Editing a minibinder against arsenate reductase

The binder covers a surface of arsenate reductase, from Pseudomonadota, that has two chemical characters. One part is polar and rich in arginine and lysine. The other offers a pair of prolines, a glutamate and nonpolar side chains near the end of the chain.

Target sequence: MPATAKTAITIWHNPRCSKSRETLALLQEHGVEPAIREYLKQPPSRREIETLLDLLGGEPRALLRDGEAEFKATGKKAATLTRKDVVELIAAHPVLLQRPVVVAADKAAIGRPPEAVLKVIGKM

Starting binder, with 67 residues in three helices: QRILRRIYRRVFPIYEIVYSQMPDDEDELKAAEQETEEQRILRRIRDILRRILKILRRLMRYYEALQ

Predicted complex (target, then binder):
């Protein structure tokens, strides 16, 4: 009898964001019903943010929304942000988390465009 | 089938670039009343690229099913 564990898929979701809603709909169109993490109601811990960065790879700044008032108030330039800065800023200000993020066991993608998440669920 | 995957890999980054130039959620609420001609052209290009990518995915699934 084969033992195949289904990979849990989570979407870090903001229902007020059209890109987050489009990505959720795209997952559902492909038969995936992810666990929904409304990160503005249940803020991420520093450890959770680090995990997102590890799974995403690439530049940590991609996970941070530099257009929000909370970031602009820091006076910092997005180009100078370190990984530590990104983690601390998002932990202090959850609104700075780029959304949506779709997470599976060993992969993550930001759904901008929504189709970028198809590689995470094995549909591209 | 290898060709379809190569085309997809070439088109998707172009789609990402076009998509990144569209306004975010808050700007989208105002986009209909403030949309410039350049933004309208980009939106149409985005939609075309999205459709092309969808067709490519369908074709790749079709050829995978033939194996």
């Amino acid at each position: 009898m084969p033992a195949t564990a289904k990979t849990a898929i989570t979407i870090w979701h903001n229902p007020r964001c059209s890109k987050s809603r489009e990505t959720l709909a795209l997952l559902q169109e492909h038969g995936v019903e992810p666990a929904i993490r409304e990160y503005l109601k249940q803020p991420p811990s520093r450890r959770e943010i680090e995990t997102l960065l590890d799974l995403l790879g690439g530049e940590p700044r991609a996970l941070l929304r530099d257009g929000e008032a909370e970031f602009k108030a820091t006076g910092k330039k997005a180009a100078t942000l370190t990984r530590k800065d990104v983690v601390e800023l998002i932990a202090a200000h959850p609104v700075l988390l780029q959304r949506p993020v779709v997470v599976a066991a060993d992969k993550a993608a930001i759904g901008r465009p929504p189709e970028a998440v198809l590689k995470v669920i094995g549909k591209m | 089938q290898r060709i379809l995957r190569r085309i997809y890999r070439r088109v998707f980054p172009i789609y990402e670039i076009v998509y990144s130039q569209m306004p975010d959620d808050e700007d989208e609420l105002k986009a209909a009343e403030q949309e410039t001609e350049e933004q309208r052209i980009l939106r149409r290009i985005r939609d075309i690229l999205r459709r092309i990518l969808k067709i490519l995915r369908r074709l790749m699934r079709y050829y995978e099913a033939l194996q």

Binder helix 1 lies across the target's Pro113 to Ala116, helix 3 reaches the target's Glu115, Leu118 and Met124, and the loop after helix 1 faces the basic patch. Every structure and effect here is computed, not measured, and comes from a model's assessment of the interface. All edits are to the binder, and each variant is compared with the parent sequence, the best design so far.

1. What happens when p.Tyr8Ala in helix 1, p.Pro23Gln in the loop and p.Arg57Asn in helix 3 are combined? Result: predicted binding is greatly reduced. In the parent sequence, Tyr8 and Arg57 both rest against target Met124, Arg57 also meets target Leu118, and Pro23 grazes target Lys19. The variant cannot be placed reliably on the target. Shortening two side chains around the methionine may remove useful packing, but no single edit can be blamed.

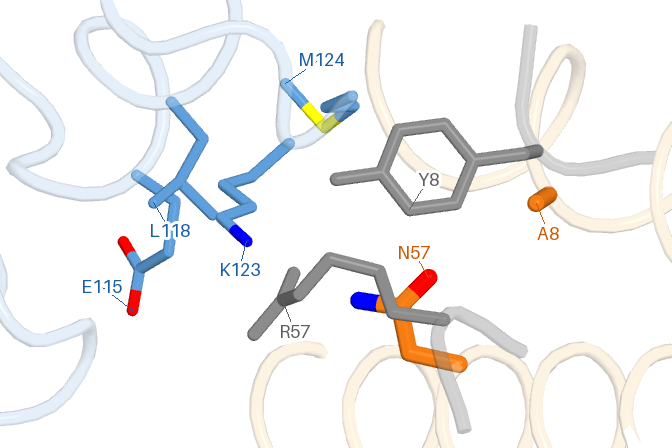
The edits p.Arg57Asn and p.Tyr8Ala with target Glu115, Leu118, Lys123 and Met124, showing old side chains in gray, new ones in orange and target residues in blue. Only one of the repeated predictions is pictured each time, with dashes for its possible hydrogen bonds; the description keeps to bonds found in a majority of the models.

2. How does the binder respond to p.Tyr8Pro and p.Glu16Asp in helix 1, with p.Asp25Pro in the loop? Result: the set is predicted to be severely damaging. Before the edits, Tyr8 touches target Met124, Glu16 lies against target Pro113, and Asp25 forms a hydrogen bond with target Ser18 and a salt bridge with target Lys19. No dependable arrangement emerges afterward. Proline lacks a backbone amide hydrogen and could disturb helix 1, though that is only one possible cause.

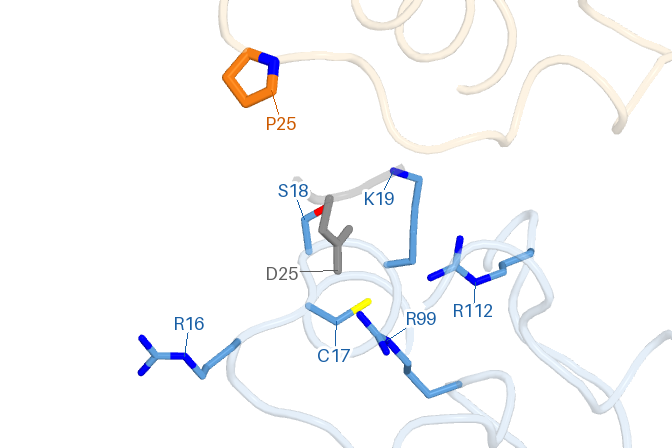
The edit p.Asp25Pro, laid onto the parent's pose, with target residues including Ser18 and Lys19.

3. What does p.Tyr8Ile do alone? Result: predicted binding is sharply reduced. Isoleucine does not keep the tyrosine's contact with target Met124. Binder Arg57 and Met60 lose that methionine too, and binder Asp25 loses its salt bridge to target Lys19, although binder Phe12 gains contacts with target Pro113 and Met124. Being hydrophobic seems insufficient here, and the reach and flat face of the ring probably matter.

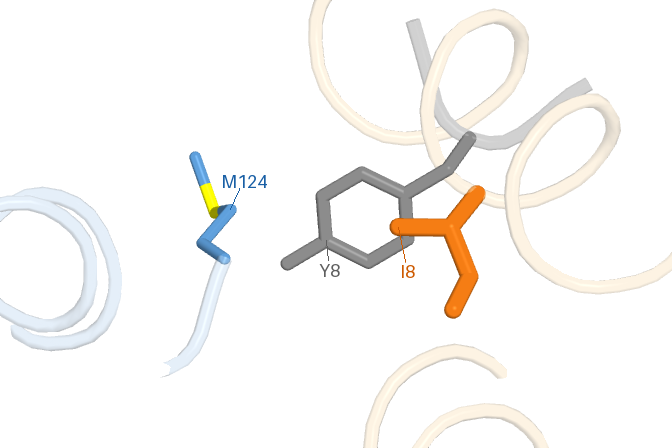
The edit p.Tyr8Ile with target Met124.

4. Does p.Pro23Asp, in the loop, make a difference? Result: predicted binding is essentially unchanged, and the edit is not kept. Proline only brushes target Lys19, and aspartate finds no lasting partner. A negative charge apparently gains little simply by being near the basic patch.

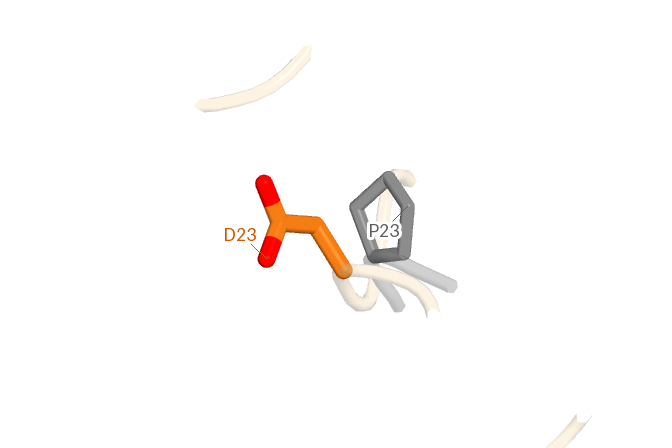
The edit p.Pro23Asp, with no target residue close enough to draw.

5. What follows from p.Tyr19Leu, late in helix 1? Result: this edit is predicted to be highly damaging. The tyrosine nestles among target Lys19, Arg112, Pro113 and Pro114, where the basic patch meets the prolines. With leucine, the binder's placement becomes uncertain. Aromatic rings pack well against proline rings and long basic side chains, and the smaller leucine probably cannot span both.

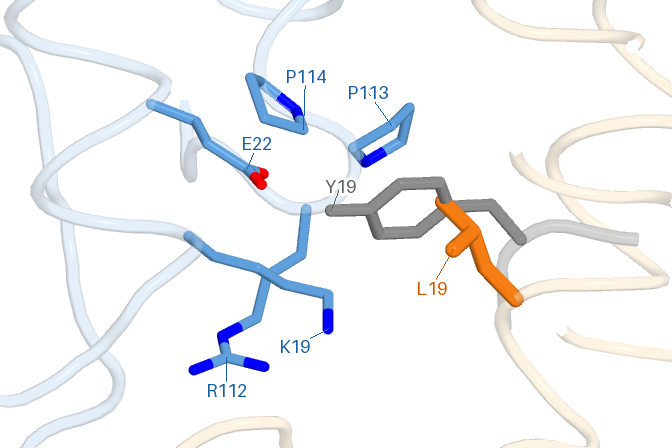
The edit p.Tyr19Leu with target Lys19, Glu22, Arg112, Pro113 and Pro114.

6. How do p.Tyr8Asp in helix 1 and the loop edits p.Asp24Ile and p.Asp25Asn fare together? Result: predicted binding is much reduced, and the modelled complex is unreliable. The edits remove the ring beside target Met124, along with the charges that pair binder Asp24 with target Arg65 and binder Asp25 with target Lys19. Losing the ring might suffice, given variant 3, so the loop's share is unknown.

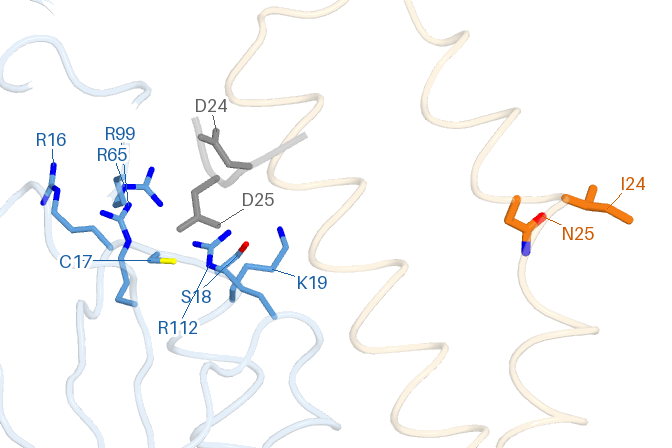
The edits p.Asp25Asn and p.Asp24Ile, laid onto the parent's pose, with target residues including Ser18, Lys19 and Arg65.

7. What comes of p.Arg9Asp and p.Ser20Asp in helix 1, plus p.Arg44Ile in helix 3? Result: predicted binding is improved, and this variant becomes the parent sequence. None of the old residues contacts the target consistently, and of the new ones only Asp20 makes a glancing contact, with target Arg112. Elsewhere, binder Arg5 gains target Met124, binder Phe12 gains target Pro113, and binder Met22 forms a backbone hydrogen bond to target Lys19, while binder Asp25 loses both its partners. A more negative binder may suit the basic patch, but the three edits are not separated.

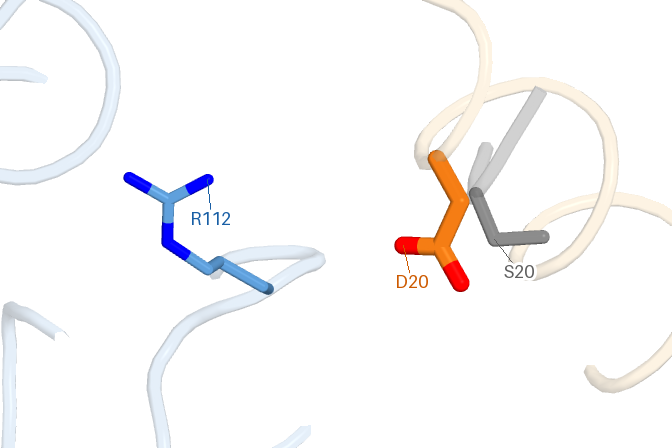
The edit p.Ser20Asp with target Arg112.

8. What is the effect of p.Tyr15Arg in helix 1? Result: predicted binding is strongly reduced. The tyrosine lies against target Pro113 and Glu115 and also hydrogen bonds to that glutamate. Arginine could in principle pair with the acid, yet no trustworthy placement is found. This suggests that a complementary charge cannot replace the ring's shape.

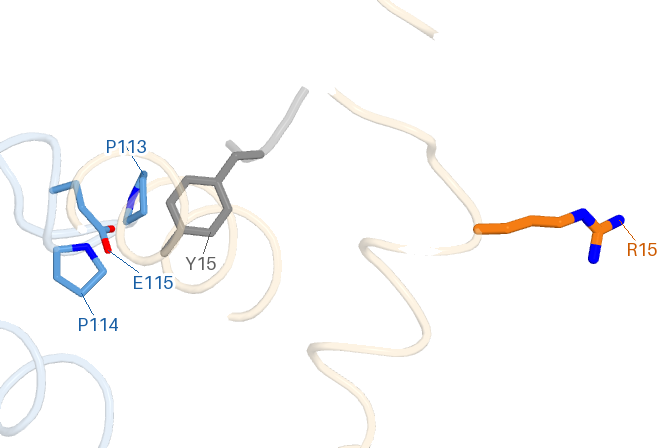
The edit p.Tyr15Arg, laid onto the parent's pose, with target Pro113, Pro114 and Glu115.

9. Where do p.Gln1Asn at the amino terminus, p.Ile17Thr in helix 1 and p.Arg51Glu in helix 3 lead? Result: the combination is predicted to be damaging. None of these positions holds a target contact before or after, and the backbone hydrogen bond to target Lys19 merely moves from binder Met22 to binder Pro23. The contacts do not explain the decline.

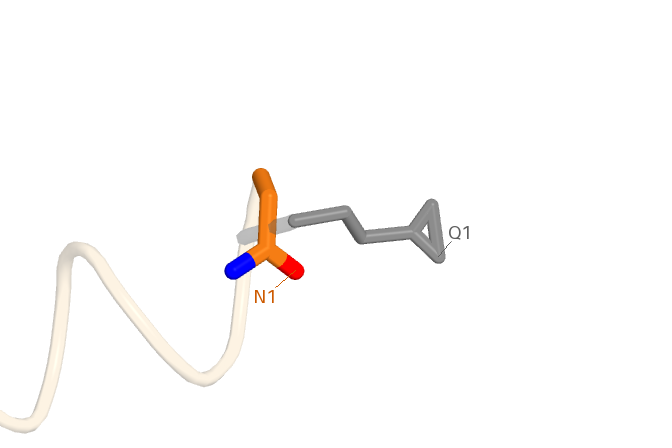
The edit p.Gln1Asn, with the old binder laid onto the new pose and no target residue near enough to draw.

10. How does p.Phe12Asn in helix 1 affect the interface? Result: predicted binding is greatly reduced. Phenylalanine covers target Pro113, Glu115 and Ala116, whereas asparagine keeps none of these contacts. Binder Arg5 also loses target Met124. A small polar amide is probably a poor substitute for a broad nonpolar face on this stretch.

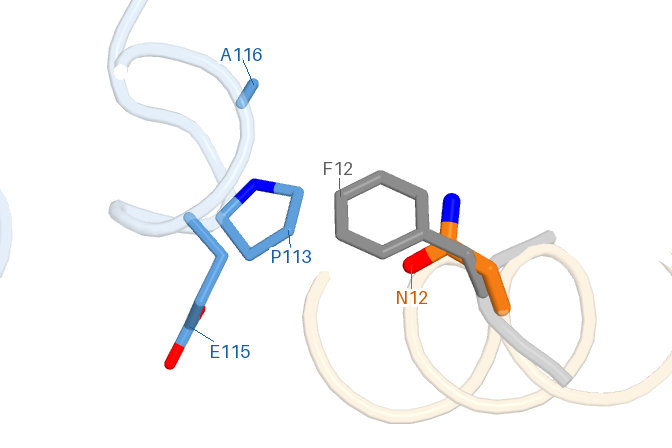
The edit p.Phe12Asn with target Pro113, Glu115 and Ala116.

11. What if p.Glu16Asp and p.Asp20Leu in helix 1 accompany p.Lys54Val in helix 3? Result: together they are predicted to be very damaging. In the parent sequence, Glu16 leans on target Pro113, while Asp20 and Lys54 just reach target Arg112 and Glu29, respectively. The variant's position is too uncertain to assign contacts. Variant 2 also contains p.Glu16Asp, which casts suspicion on the shorter side chain, but neither variant isolates it.

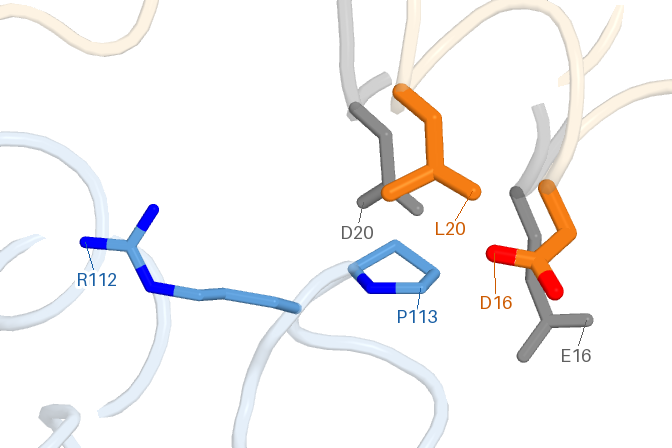
The edits p.Glu16Asp and p.Asp20Leu with target Arg112 and Pro113.

12. What does the loop edit p.Asp25Val bring? Result: it is predicted to be advantageous and joins the parent sequence. The aspartate has had no stable target partner since variant 7. Valine sits against target Ser18, and its backbone hydrogen bonds to target Ser18 and Arg21, including a bond to the serine's own backbone. Binder Glu28 also gains a salt bridge with target Arg21. Valine, branched close to the main chain, may favor a loop shape that presents these backbone groups.

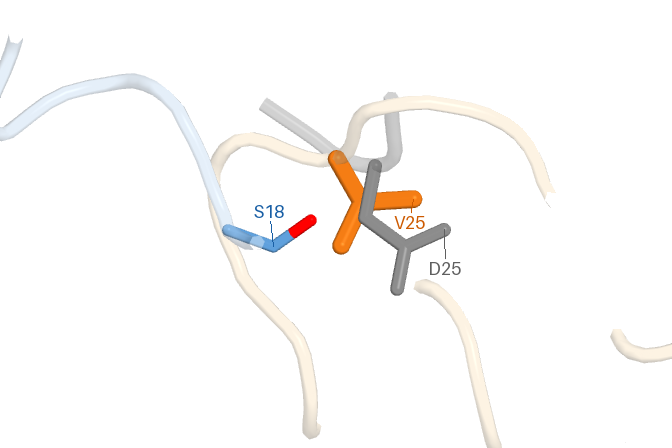
The edit p.Asp25Val with target Ser18.

13. How does helix 3 take p.Lys54Arg, p.Arg61Glu and p.Glu64Asp? Result: predicted binding is about unchanged, so the parent sequence stays. None of the old residues engages the target steadily. Arg54 now forms a salt bridge with target Glu29, while the other two positions remain unpaired. The new bridge brings no evident net gain, perhaps because water competes for the charges.

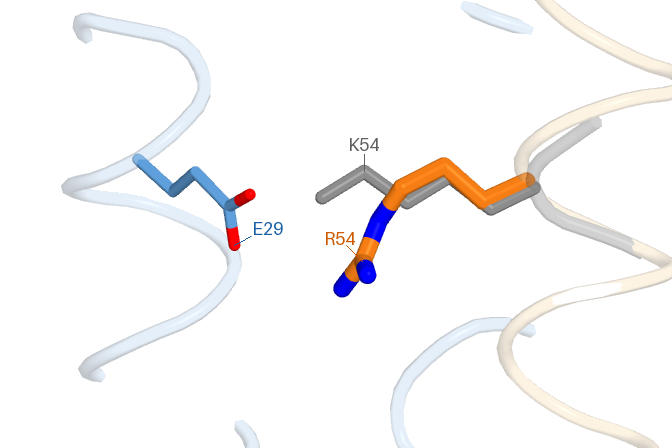
The edit p.Lys54Arg with target Glu29.

14. Does the charge reversal p.Lys30Glu in helix 2 matter? Result: it is predicted to be tolerated, with no clear gain, and is not carried forward. Neither side chain has a persistent target contact. As in variant 4, extra negative charge does not seem to help by itself.

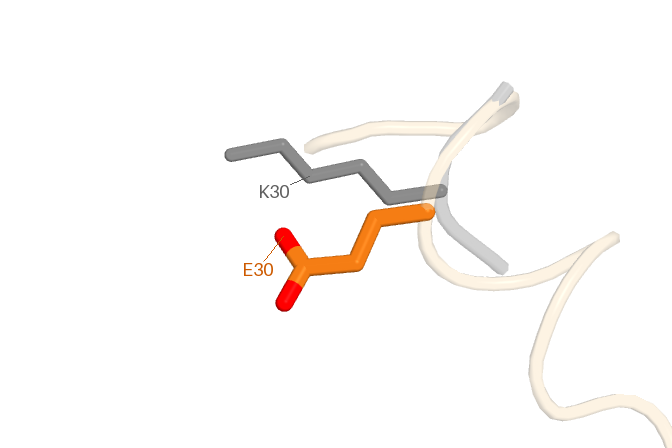
The edit p.Lys30Glu, with no target residue within drawing distance.

15. What happens with p.Met22Gly in the loop, p.Glu28Leu in helix 2 and p.Arg50Lys in helix 3? Result: predicted binding is heavily reduced. Gly22 lacks the backbone bond to target Lys19, and Leu28 gives up target Ser18 and Arg21. Arg50 forms salt bridges with both target Glu22 and Glu115, whereas Lys50 bridges the first and only touches the second. Binder Phe12, Tyr19 and Asp24 lose contacts with target Pro113, Glu22 and Cys17, respectively, though binder Glu26 gains target Ser18. A more flexible loop and the loss of arginine's broad charged group are both plausible causes.

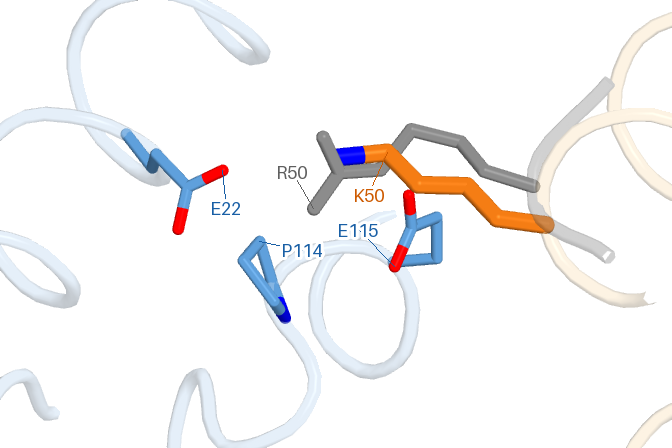
The edit p.Arg50Lys with target Glu22, Pro114 and Glu115.

16. How do the loop edits p.Glu26Arg and p.Asp27Met perform with p.Met60Ala in helix 3? Result: this set is predicted to be severely damaging. Glu26 has a salt bridge to target Arg16 and a backbone hydrogen bond to target Arg21, and its replacement keeps neither. Position 27 skims target Arg21 either way, and Ala60 loses target Met124. Binder Asp24 and Glu28 also lose their respective links to target Cys17 and Arg21. Charge repulsion and lost packing may both contribute.

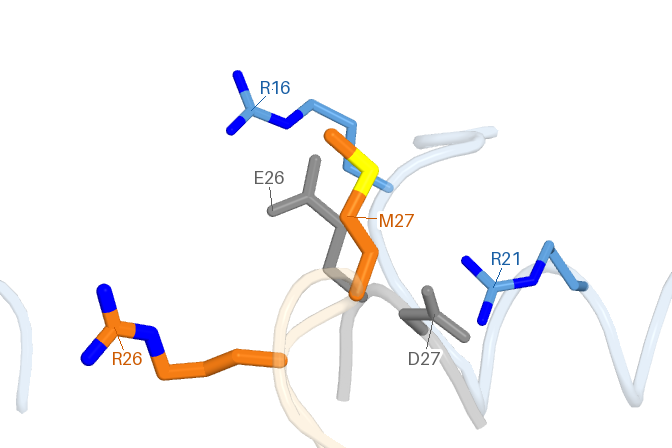
The edits p.Glu26Arg and p.Asp27Met with target Arg16 and Arg21.

17. What does p.Glu28Pro do at the start of helix 2? Result: predicted binding is roughly unchanged, and the edit is not adopted. Glutamate rests on target Ser18 and pairs with target Arg21, while proline only grazes that arginine. The salt bridge therefore looks dispensable, and proline is often accommodated in a helix's first turn.

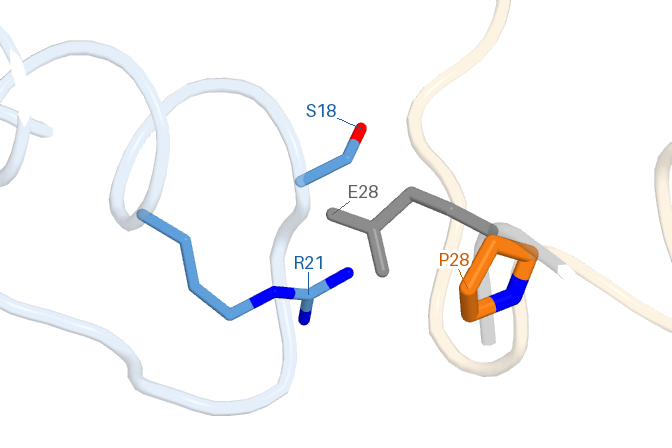
The edit p.Glu28Pro with target Ser18 and Arg21.

The best design overall is variant 12, carrying p.Arg9Asp, p.Ser20Asp, p.Asp25Val and p.Arg44Ile. Its predicted binding is improved over the start, and its interface is modelled with confidence.

Final binder: QRILRRIYDRVFPIYEIVYDQMPDVEDELKAAEQETEEQRILRIIRDILRRILKILRRLMRYYEALQ

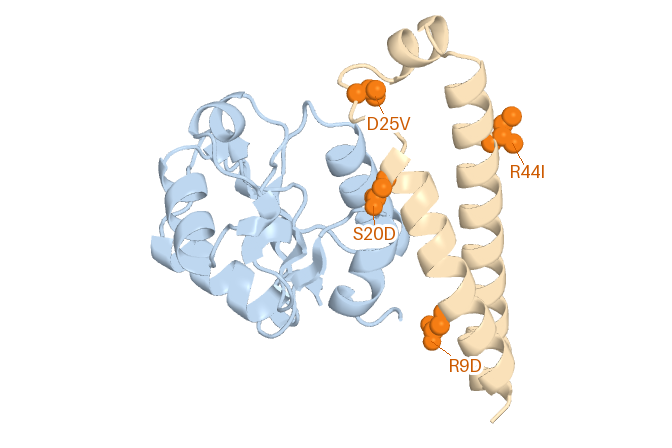
The whole final complex, with the target in pale blue, the binder in pale orange and side chains that differ from the start as orange spheres.

The predictions favor a row of aromatic side chains on binder helix 1: Tyr8 against target Met124, Phe12 and Tyr15 over target Pro113 and Glu115, and Tyr19 between the target's prolines and its basic patch. At each position, a single nonaromatic replacement greatly reduces predicted binding. Binder Glu16 on target Pro113, binder Arg50 between target Glu22 and Glu115, and binder Arg57 and Met60 around target Met124 also seem worth keeping long, although they are only edited in combinations.

At the basic patch, the predictions favor valine at binder position 25, with its backbone bonded to target Ser18 and Arg21. Acidic neighbors flank it in the final model: binder Asp24 pairs with target Lys19, Arg65, Arg99 and Arg112, and binder Glu26 with target Arg16. The predictions argue against removing the rings and, less firmly, against stripping or reversing those two charges. They give little reason to add acids that have no partner or to pursue salt bridges at the edge of the interface.